# Antibody Fv designs against a retrotransposon gag domain-containing protein

Target, a retrotransposon gag domain-containing protein from *Austropuccinia psidii* MF-1 (possibly a single domain): MSYSEKEALKQLPEASNWPKFSGSGEYDHMELIDYIDGLFIDVPSIPDYWITARLNTAFKGHASIWFTERKKFHGRRNWPWWKIQIFQKYSNGTWIYQKTMSFENAKYSVEKDP

Starting Fv, numbered sequentially along each chain: VH: QVQLQESGPGLVAPSQSLSITCTVSGFSLRYYSVNWVRQPPGKGLEWLGMITYYNSLNYNSALKSRLSISKDNSKSQVFLKMNSLHTDDTARYYCARDVFFLLLYWGQGTTVTVSS VL: DIVLTQSPASLSASVGETVTITCRASGNIENLLAWYQQKQGKSPQLLVYYAKNLADGVPSRFSGSGSGTQYSLKINSLQPDDFGSYYCQHLDDESTFGGGTKLEIK

Folding the sequences together gives this model.
């Protein structure tokens, strides 16, 4: 419903105010992923393209260059696609293994239980 | 403990519709996406589609006109519907939890036979 | 759409042999590829993710390799438990599987 979508959009932070991921600072790629996932969790009626069309605003520095080149080459893609691109680009193999295994561990899955 | 379990009709006539339910436990559909995969007898795996935790849908483009995926978070259930069945839709149907498109947790699958 | 072509479609081998299964993609998939093992009557199990990384509990005699459009799964010193079917998967928002490789005891 258009009215419902307008009310949902008011609940989101303005895209210009989203935290910026640089690829090299203390704000890491998993925090970026968690931030964007959080937008979808908090406003479940928001269309994917509303978020993904504004994703460029979540990047700065070298990461912004990387994002711009990926988007130019691959065109428009949804959030699950961008999530794996970010994850693969900025994770090492040990990091990916540990994070994947944490989803299998009951201790870690409980942390996200509603 | 993460679990997924498929429940389907077993036998269905051609031209009818298929409905399969994936019941999950040990995790919340509010936070995790689910994929559907099928396997005809003696043949390979075929990805059917996924529903994201925020209700976005992706379908196998070859089957998209016949597929519908939905869910009910409060019941911990994901639903697959396929219309206009053919005999070559006979397969074992799986649901699987998505982790960065990796399918680590699978249900046991449910066999659906499409036969007149 | 990316098409994955596995070869060989079937393979007979003896315990103790080393085998290699290949997966070729119709375009560059940038290591976004996983390998699964499926034993008769069971659900698939993840073996390798992101082309090269072994899943937890997978014996080190399994290894994944490749880049771009060509990927391989190598199984050193085959054990009786290794016989079954193997599938590659492109990790994408429209995911695809290879046609499979059936590994049988000779």
């Amino acid at each position: 419903m258009s009215y419902s979508e307008k009310e949902a959009l008011k609940q989101l932070p303005e895209a210009s105010n989203w935290p910026k991921f640089s690829g090299s600072g203390e704000y890491d790629h998993m925090e970026l992923i968690d931030y964007i996932d959080g937008l979808f969790i908090d406003v479940p009626s928001i269309p994917d393209y509303w978020i993904t069309a504004r994703l460029n605003t979540a990047f700065k520095g070298h990461a912004s260059i990387w994002f711009t080149e990926r988007k130019k080459f691959h065109g428009r893609r949804n959030w699950p696609w961008w999530k794996i691109q970010i994850f693969q680009k900025y994770s090492n193999g040990t990091w990916i293994y540990q994070k994947t295994m944490s989803f299998e561990n009951a201790k870690y899955s409980v942390e996200k239980d509603p | 403990q993460v679990q997924l379990q498929e429940s389907g009709p077993g036998l269905v006539a051609p031209s009818q519709s298929l409905s399969i339910t994936c019941t999950v436990s040990g995790f919340s559909l509010r936070y995790y996406s689910v994929n559907w995969v099928r396997q005809p007898p003696g043949k390979g795996l075929e990805w059917l589609g996924m529903i994201t935790y925020y209700n976005s849908l992706n379908y196998n483009s070859a089957l998209k006109s016949r597929l519908s995926i939905s869910k009910d978070n409060s019941k911990s259930q994901v639903f697959l519907k396929m219309n206009s069945l053919h005999t070559d839709d006979t397969a074992r149907y799986y649901c699987a939890r998505d982790v960065f498109f990796l399918l680590l947790y699978w249900g046991q699958g449910t066999t659906v036979t499409v036969s007149s | 759409d990316i098409v994955l072509t596995q070869s060989p479609a079937s393979l007979s081998a003896s315990v103790g042999e080393t085998v290699t299964i290949t997966c070729r993609a119709s375009g560059n998939i940038e290591n976004l590829l996983a390998w699964y093992q499926q034993k008769q009557g069971k659900s698939p199990q993840l073996l390798v993710y992101y082309a090269k990384n072994l899943a937890d509990g997978v014996p080190s005699r399994f290894s994944g390799s490749g880049s771009g459009t060509q990927y391989s799964l190598k199984i050193n010193s085959l054990q009786p438990d290794d016989f079954g079917s193997y599938y590659c998967q492109h990790l994408d928002d429209e995911s695809t599987f290879g046609g499979g490789t059936k590994l049988e005891i000779k």

All structures and binding outcomes here come from computation, not measurement.

## CDR-L1, CDR-L3 and the heavy-chain loops

The first design combines heavy-chain N58R with light-chain E30D/L32V. In the starting Fv, the initial baseline, Asn58 grazes target Asn78, Glu30 pairs with target Arg70 and hydrogen-bonds through backbone to Gln88, and Leu32 rests on target Ile84 and Gln88. The design comes out far behind in the prediction, with no reliable placement. The shorter light-chain residues may fall short of their partners, but no substitution can be singled out.

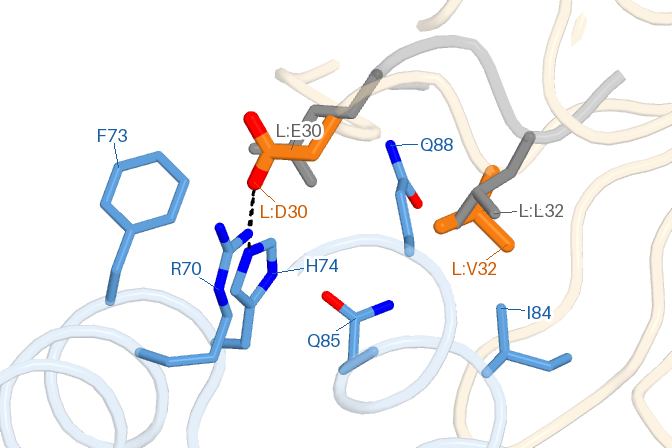
Light-chain E30D/L32V near target Arg70, Ile84 and Gln88, with old side chains gray, new ones orange and target residues blue. In every panel, a dashed line is a polar contact in that particular model; the text counts only contacts that most of the models share.

Heavy-chain V99H replaces a CDR-H3 valine with no consistent target contact. It is predicted to boost binding and joins the baseline. His99 hydrogen-bonds to the target Lys99 backbone and packs against Thr100 and Glu104, while heavy-chain Arg97 gains a salt bridge to target Glu104. The larger, polar ring probably reaches surface that valine leaves unused.

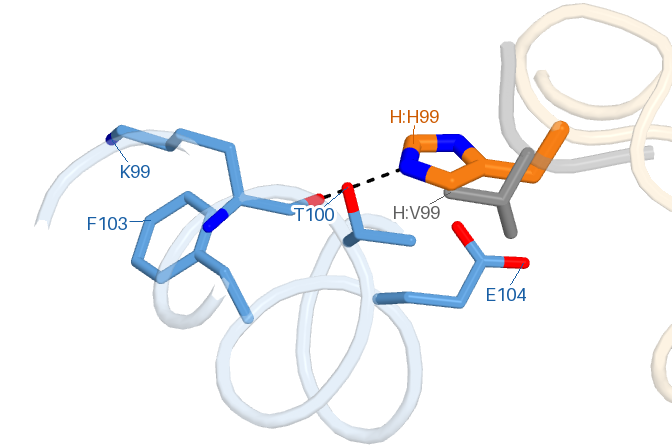
Heavy-chain V99H beside target Lys99, Thr100 and Glu104.

Light-chain D93A removes a CDR-L3 aspartate that forms a salt bridge with target Arg77 and lies against Trp81. The modelled interaction gets much weaker, and no dependable pose emerges. The acidic group is probably an important anchor beside this basic target loop.

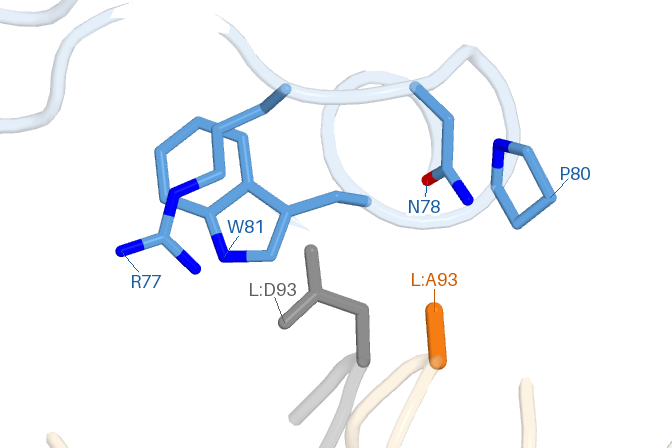
Light-chain D93A near target Arg77 and Trp81.

## The base of CDR-H3 and CDR-H2

Heavy-chain Y105P replaces a tyrosine hydrogen-bonded to target Asn105. It is predicted to diminish binding sharply. Proline makes no lasting contact, the pose moves, and heavy-chain Tyr31 and Tyr32 leave target Tyr108. Besides removing the hydrogen bond, proline may distort the base of CDR-H3.

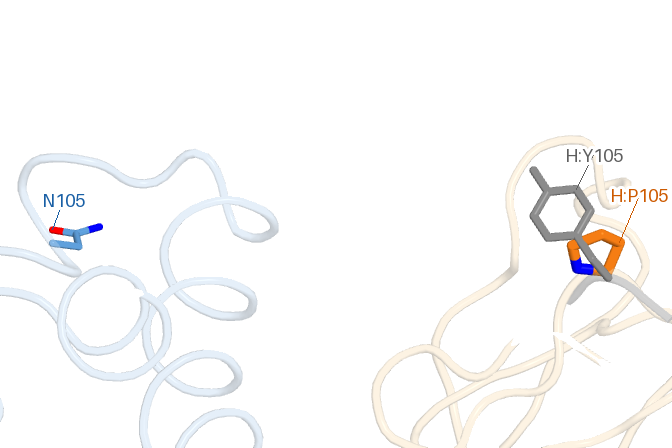
Heavy-chain Y105P with target Asn105.

Heavy-chain T52W enlarges a CDR-H2 threonine that only brushes target Pro80. This design falls behind in the prediction. Tryptophan packs against Pro80, but the Fv shifts, heavy-chain Tyr54 leaves target Trp79, and the salt bridge to target Glu104 breaks. The ring appears to fit only by displacing other contacts.

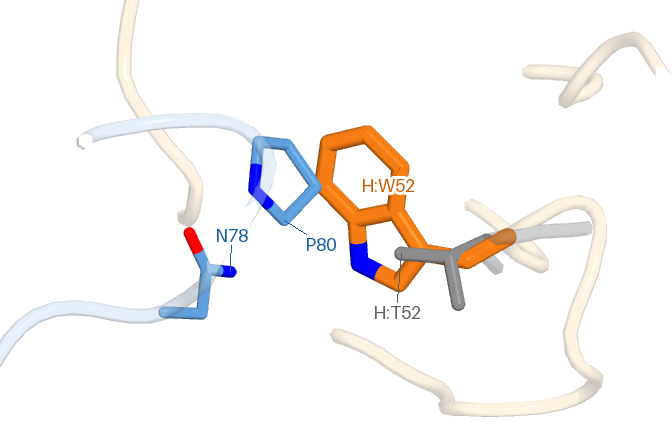
Heavy-chain T52W near target Asn78 and Pro80.

Heavy-chain Y105T again replaces the tyrosine that bonds to target Asn105. The modelled interaction gets weaker. Like proline, threonine has no regular partner, and heavy-chain Tyr32 loses target Tyr108. The two results suggest that tyrosine's reach matters, with proline carrying an additional backbone cost.

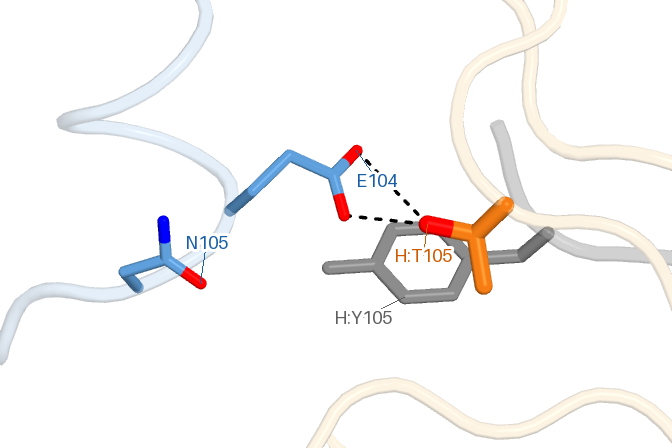
Heavy-chain Y105T near target Glu104 and Asn105.

## CDR-H3 and CDR-L2 along the target helices

Heavy-chain F101R exchanges a phenylalanine packed against target Pro80, Trp81 and Ile84 for a flexible, charged residue. The design comes out ahead in the prediction and becomes the baseline. Arginine keeps only Ile84, and the heavy-chain links from Asn58 to target Asn78 and from Arg97 to target Glu104 disappear. These contacts do not explain the gain.

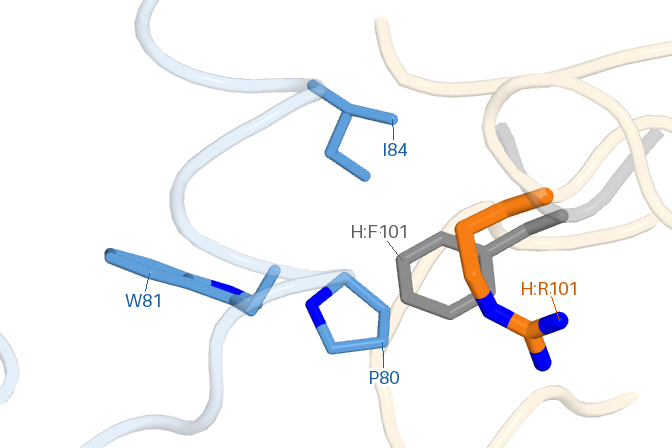
Heavy-chain F101R beside target Pro80, Trp81 and Ile84.

Light-chain N53D adds a negative charge to CDR-L2, where asparagine makes glancing contact with target Ile96. Predicted binding diminishes. Aspartate has no persistent contact and the pose changes, perhaps because an unpaired charge is poorly suited to a nonpolar neighbor.

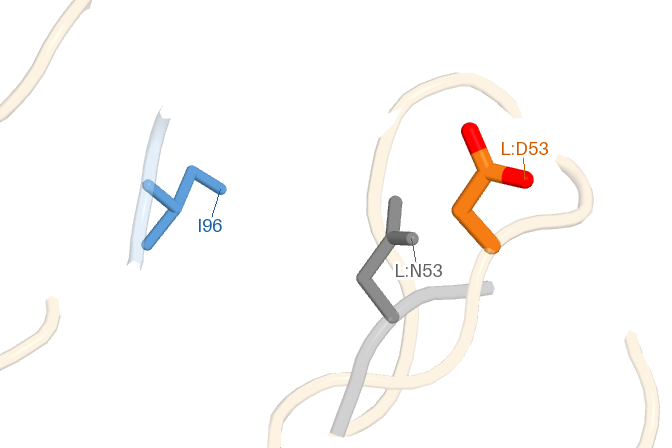
Light-chain N53D with target Ile96.

The next design joins heavy-chain N55G/F100M with light-chain D93E. Asn55 has no stable target contact, Phe100 lies against target Ile33, Lys83, Ile84 and Phe87, and Asp93 engages target Arg77 and Trp81. The modelled interaction gets stronger, and all three substitutions carry forward.

Gly55 stays clear of the target, and Met100 keeps the phenylalanine's partners except Ile33. Glu93 packs against target Arg77, Asn78 and Trp81, and has a hydrogen bond to the Asn78 backbone in place of the salt bridge. Glutamate's reach or methionine's flexibility may help, but their contributions cannot be separated.

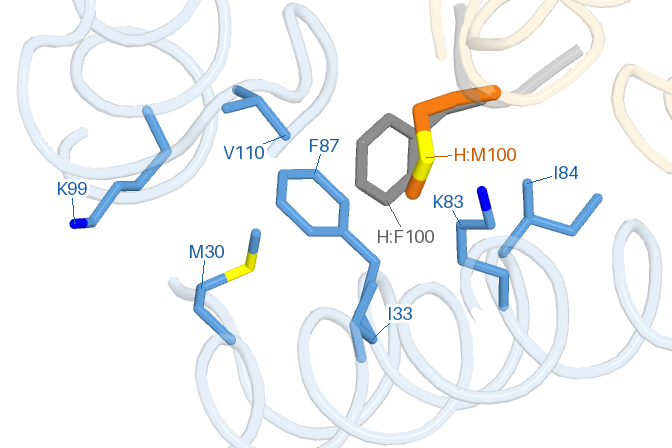
Heavy-chain F100M among target Ile33, Lys83, Ile84 and Phe87.

## CDR-H2 and the light-chain surface

Heavy-chain Y54F removes the hydroxyl from a tyrosine that contacts target Phe40, Asp48 and Trp79 and hydrogen-bonds to Asp48. The design comes out behind in the prediction. Phenylalanine preserves the packing, which points to the lost hydrogen bond as the likely cost.

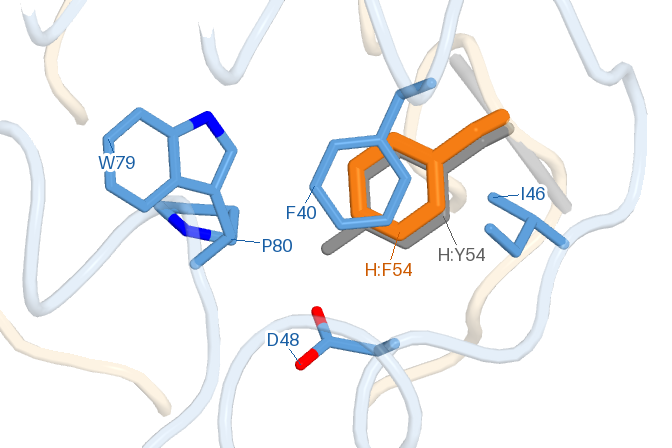
Heavy-chain Y54F near target Phe40, Asp48 and Trp79.

Light-chain N31H/Y50G/L91I alters Tyr50, which covers target Phe87 and Ile96, along with Asn31 and Leu91, which skim target Gln88 and Ile84 respectively. Together they are predicted to diminish binding greatly. Ile91 packs against Ile84, but His31 and Gly50 only graze Gln88. The pose shifts and heavy-chain Tyr54 loses target Trp79. Glycine may leave a gap, though its effect is not isolated.

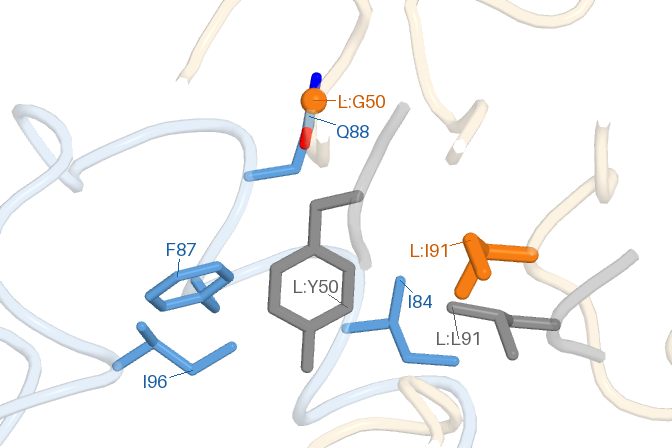
Light-chain Y50G/L91I near target Ile84, Phe87, Gln88 and Ile96.

Heavy-chain T52F places another aromatic ring where threonine lightly touches target Pro80. The modelled interaction becomes far weaker. As with tryptophan, packing on Pro80 comes with a displaced pose and loss of the contact between heavy-chain Tyr54 and target Trp79. Both rings probably crowd this site, although size alone does not explain the penalty for the smaller one.

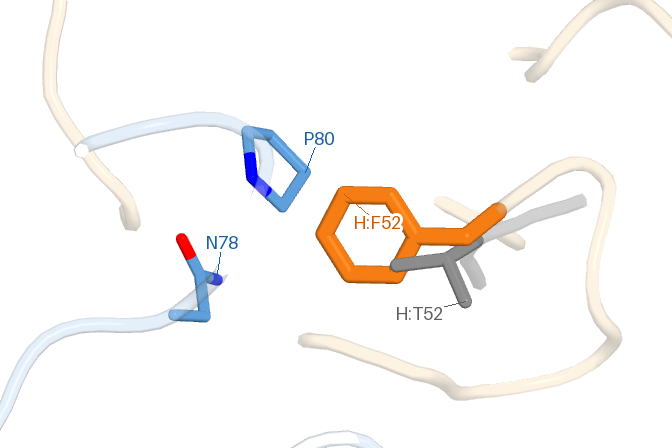
Heavy-chain T52F near target Asn78 and Pro80.

Light-chain L32K introduces a charge in CDR-L1, where leucine sits against target Ile84 and Gln88. The design falls far behind in the prediction, without a credible bound pose. Burying lysine against isoleucine is probably costly. The earlier design containing valine is consistent with a preference for leucine, though it carries other substitutions.

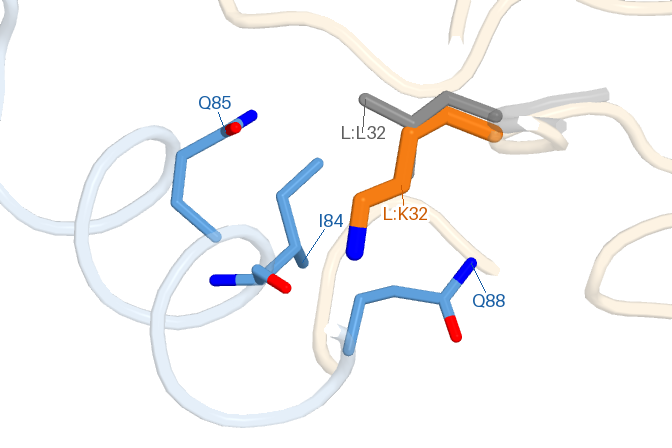
Light-chain L32K laid onto the baseline pose, beside target Ile84 and Gln88.

Light-chain Y50T shortens the residue covering target Phe87 and Ile96. Predicted binding is essentially unchanged, and the baseline keeps tyrosine. In an adjusted pose, Thr50 and light-chain Asn31 engage target Gln88, and heavy-chain Met100 reaches target Ile33. These contacts may compensate, so loss of the ring alone seems insufficient to explain the result for the design containing Y50G.

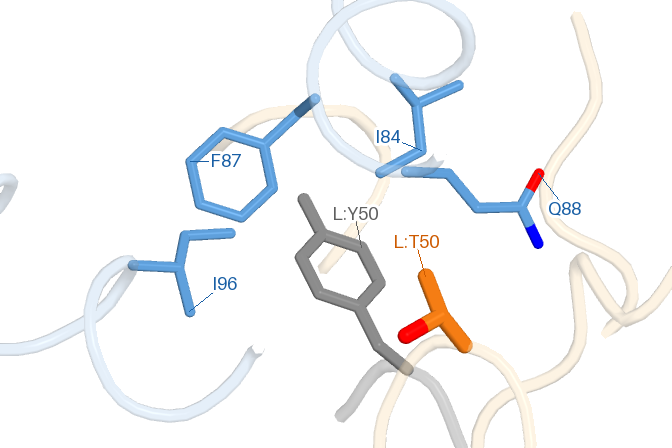
Light-chain Y50T near target Phe87, Gln88 and Ile96.

## CDR-H1 and CDR-L3

Heavy-chain G26K adds a side chain at a CDR-H1 position with no regular target contact. The design comes out level in the prediction, and the substitution is not retained. Lysine just brushes target Val110, probably too peripheral a contact to matter.

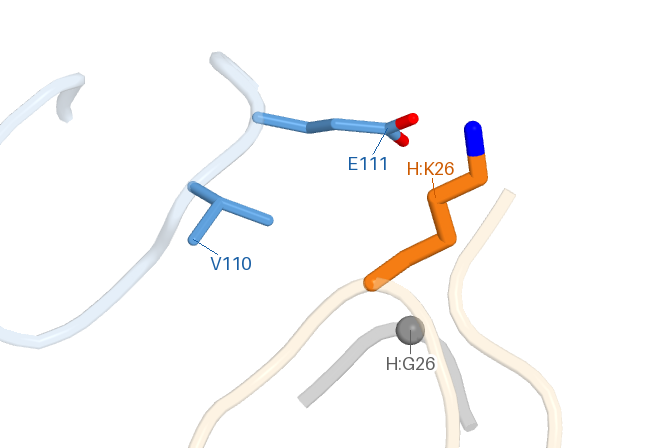
Heavy-chain G26K near target Val110 and Glu111.

Light-chain E93S replaces the glutamate that lies along target Arg77, Asn78 and Trp81 and bonds to the Asn78 backbone. The modelled interaction weakens greatly. Serine hydrogen-bonds to Asn78 but loses Arg77 and Trp81, and heavy-chain Met100 leaves target Ile84. Together with the alanine result, this suggests that the site needs an acidic side chain able to reach both residues.

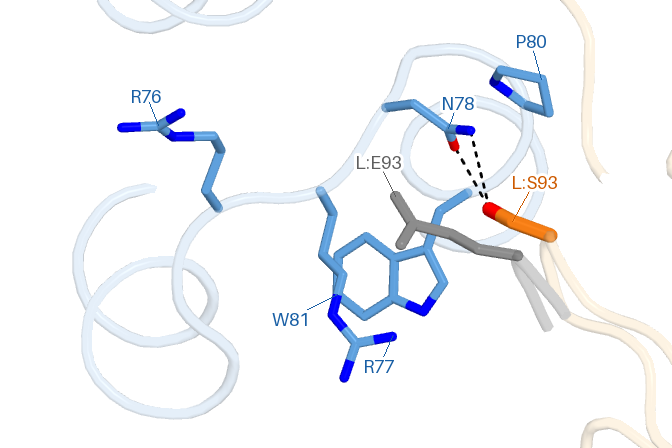
Light-chain E93S beside target Arg77, Asn78 and Trp81.

## The interface as a whole

The best design carries heavy-chain N55G/V99H/F100M/F101R and light-chain D93E. It comes out far ahead of the starting Fv in the prediction, with a confidently modelled interface.

Its sequence: VH: QVQLQESGPGLVAPSQSLSITCTVSGFSLRYYSVNWVRQPPGKGLEWLGMITYYGSLNYNSALKSRLSISKDNSKSQVFLKMNSLHTDDTARYYCARDHMRLLLYWGQGTTVTVSS VL: DIVLTQSPASLSASVGETVTITCRASGNIENLLAWYQQKQGKSPQLLVYYAKNLADGVPSRFSGSGSGTQYSLKINSLQPDDFGSYYCQHLDEESTFGGGTKLEIK

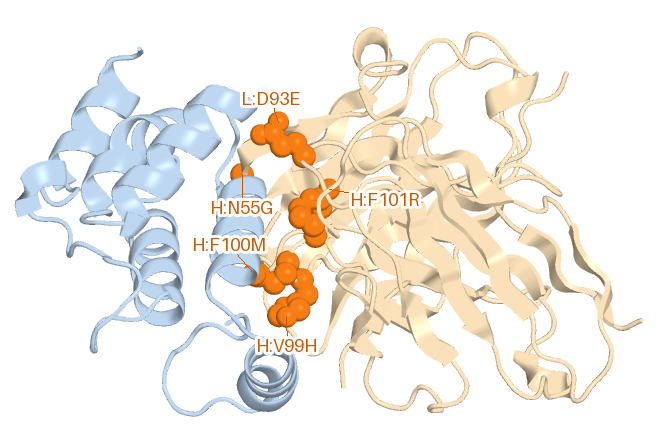
The whole complex, with the target pale blue, the Fv pale orange and side chains that differ from the start as orange spheres.

The predictions favor a mostly nonpolar center with polar anchors around it. Heavy-chain Met100 and Arg101 and light-chain Leu32 converge on target Ile84, with Met100 also covering Phe87. Light-chain position 50 accepts tyrosine or threonine. In CDR-H2, Tyr53 and Tyr54 pack against target Phe40 and hydrogen-bond to Asp37 and Asp48 respectively, and the Tyr54 hydroxyl is worth keeping.

Around this center, the models favor aspartate or glutamate at light-chain 93 beside target Arg77, histidine at heavy-chain 99 against target Thr100, and tyrosine at heavy-chain 105. Light-chain Glu30 and heavy-chain Arg97 form salt bridges to target Arg70 and Glu104, although neither is tested alone.

The predictions disfavor aromatic bulk at heavy-chain 52, proline or threonine at heavy-chain 105, lysine at light-chain 32, aspartate at light-chain 53, and small neutral residues at light-chain 93.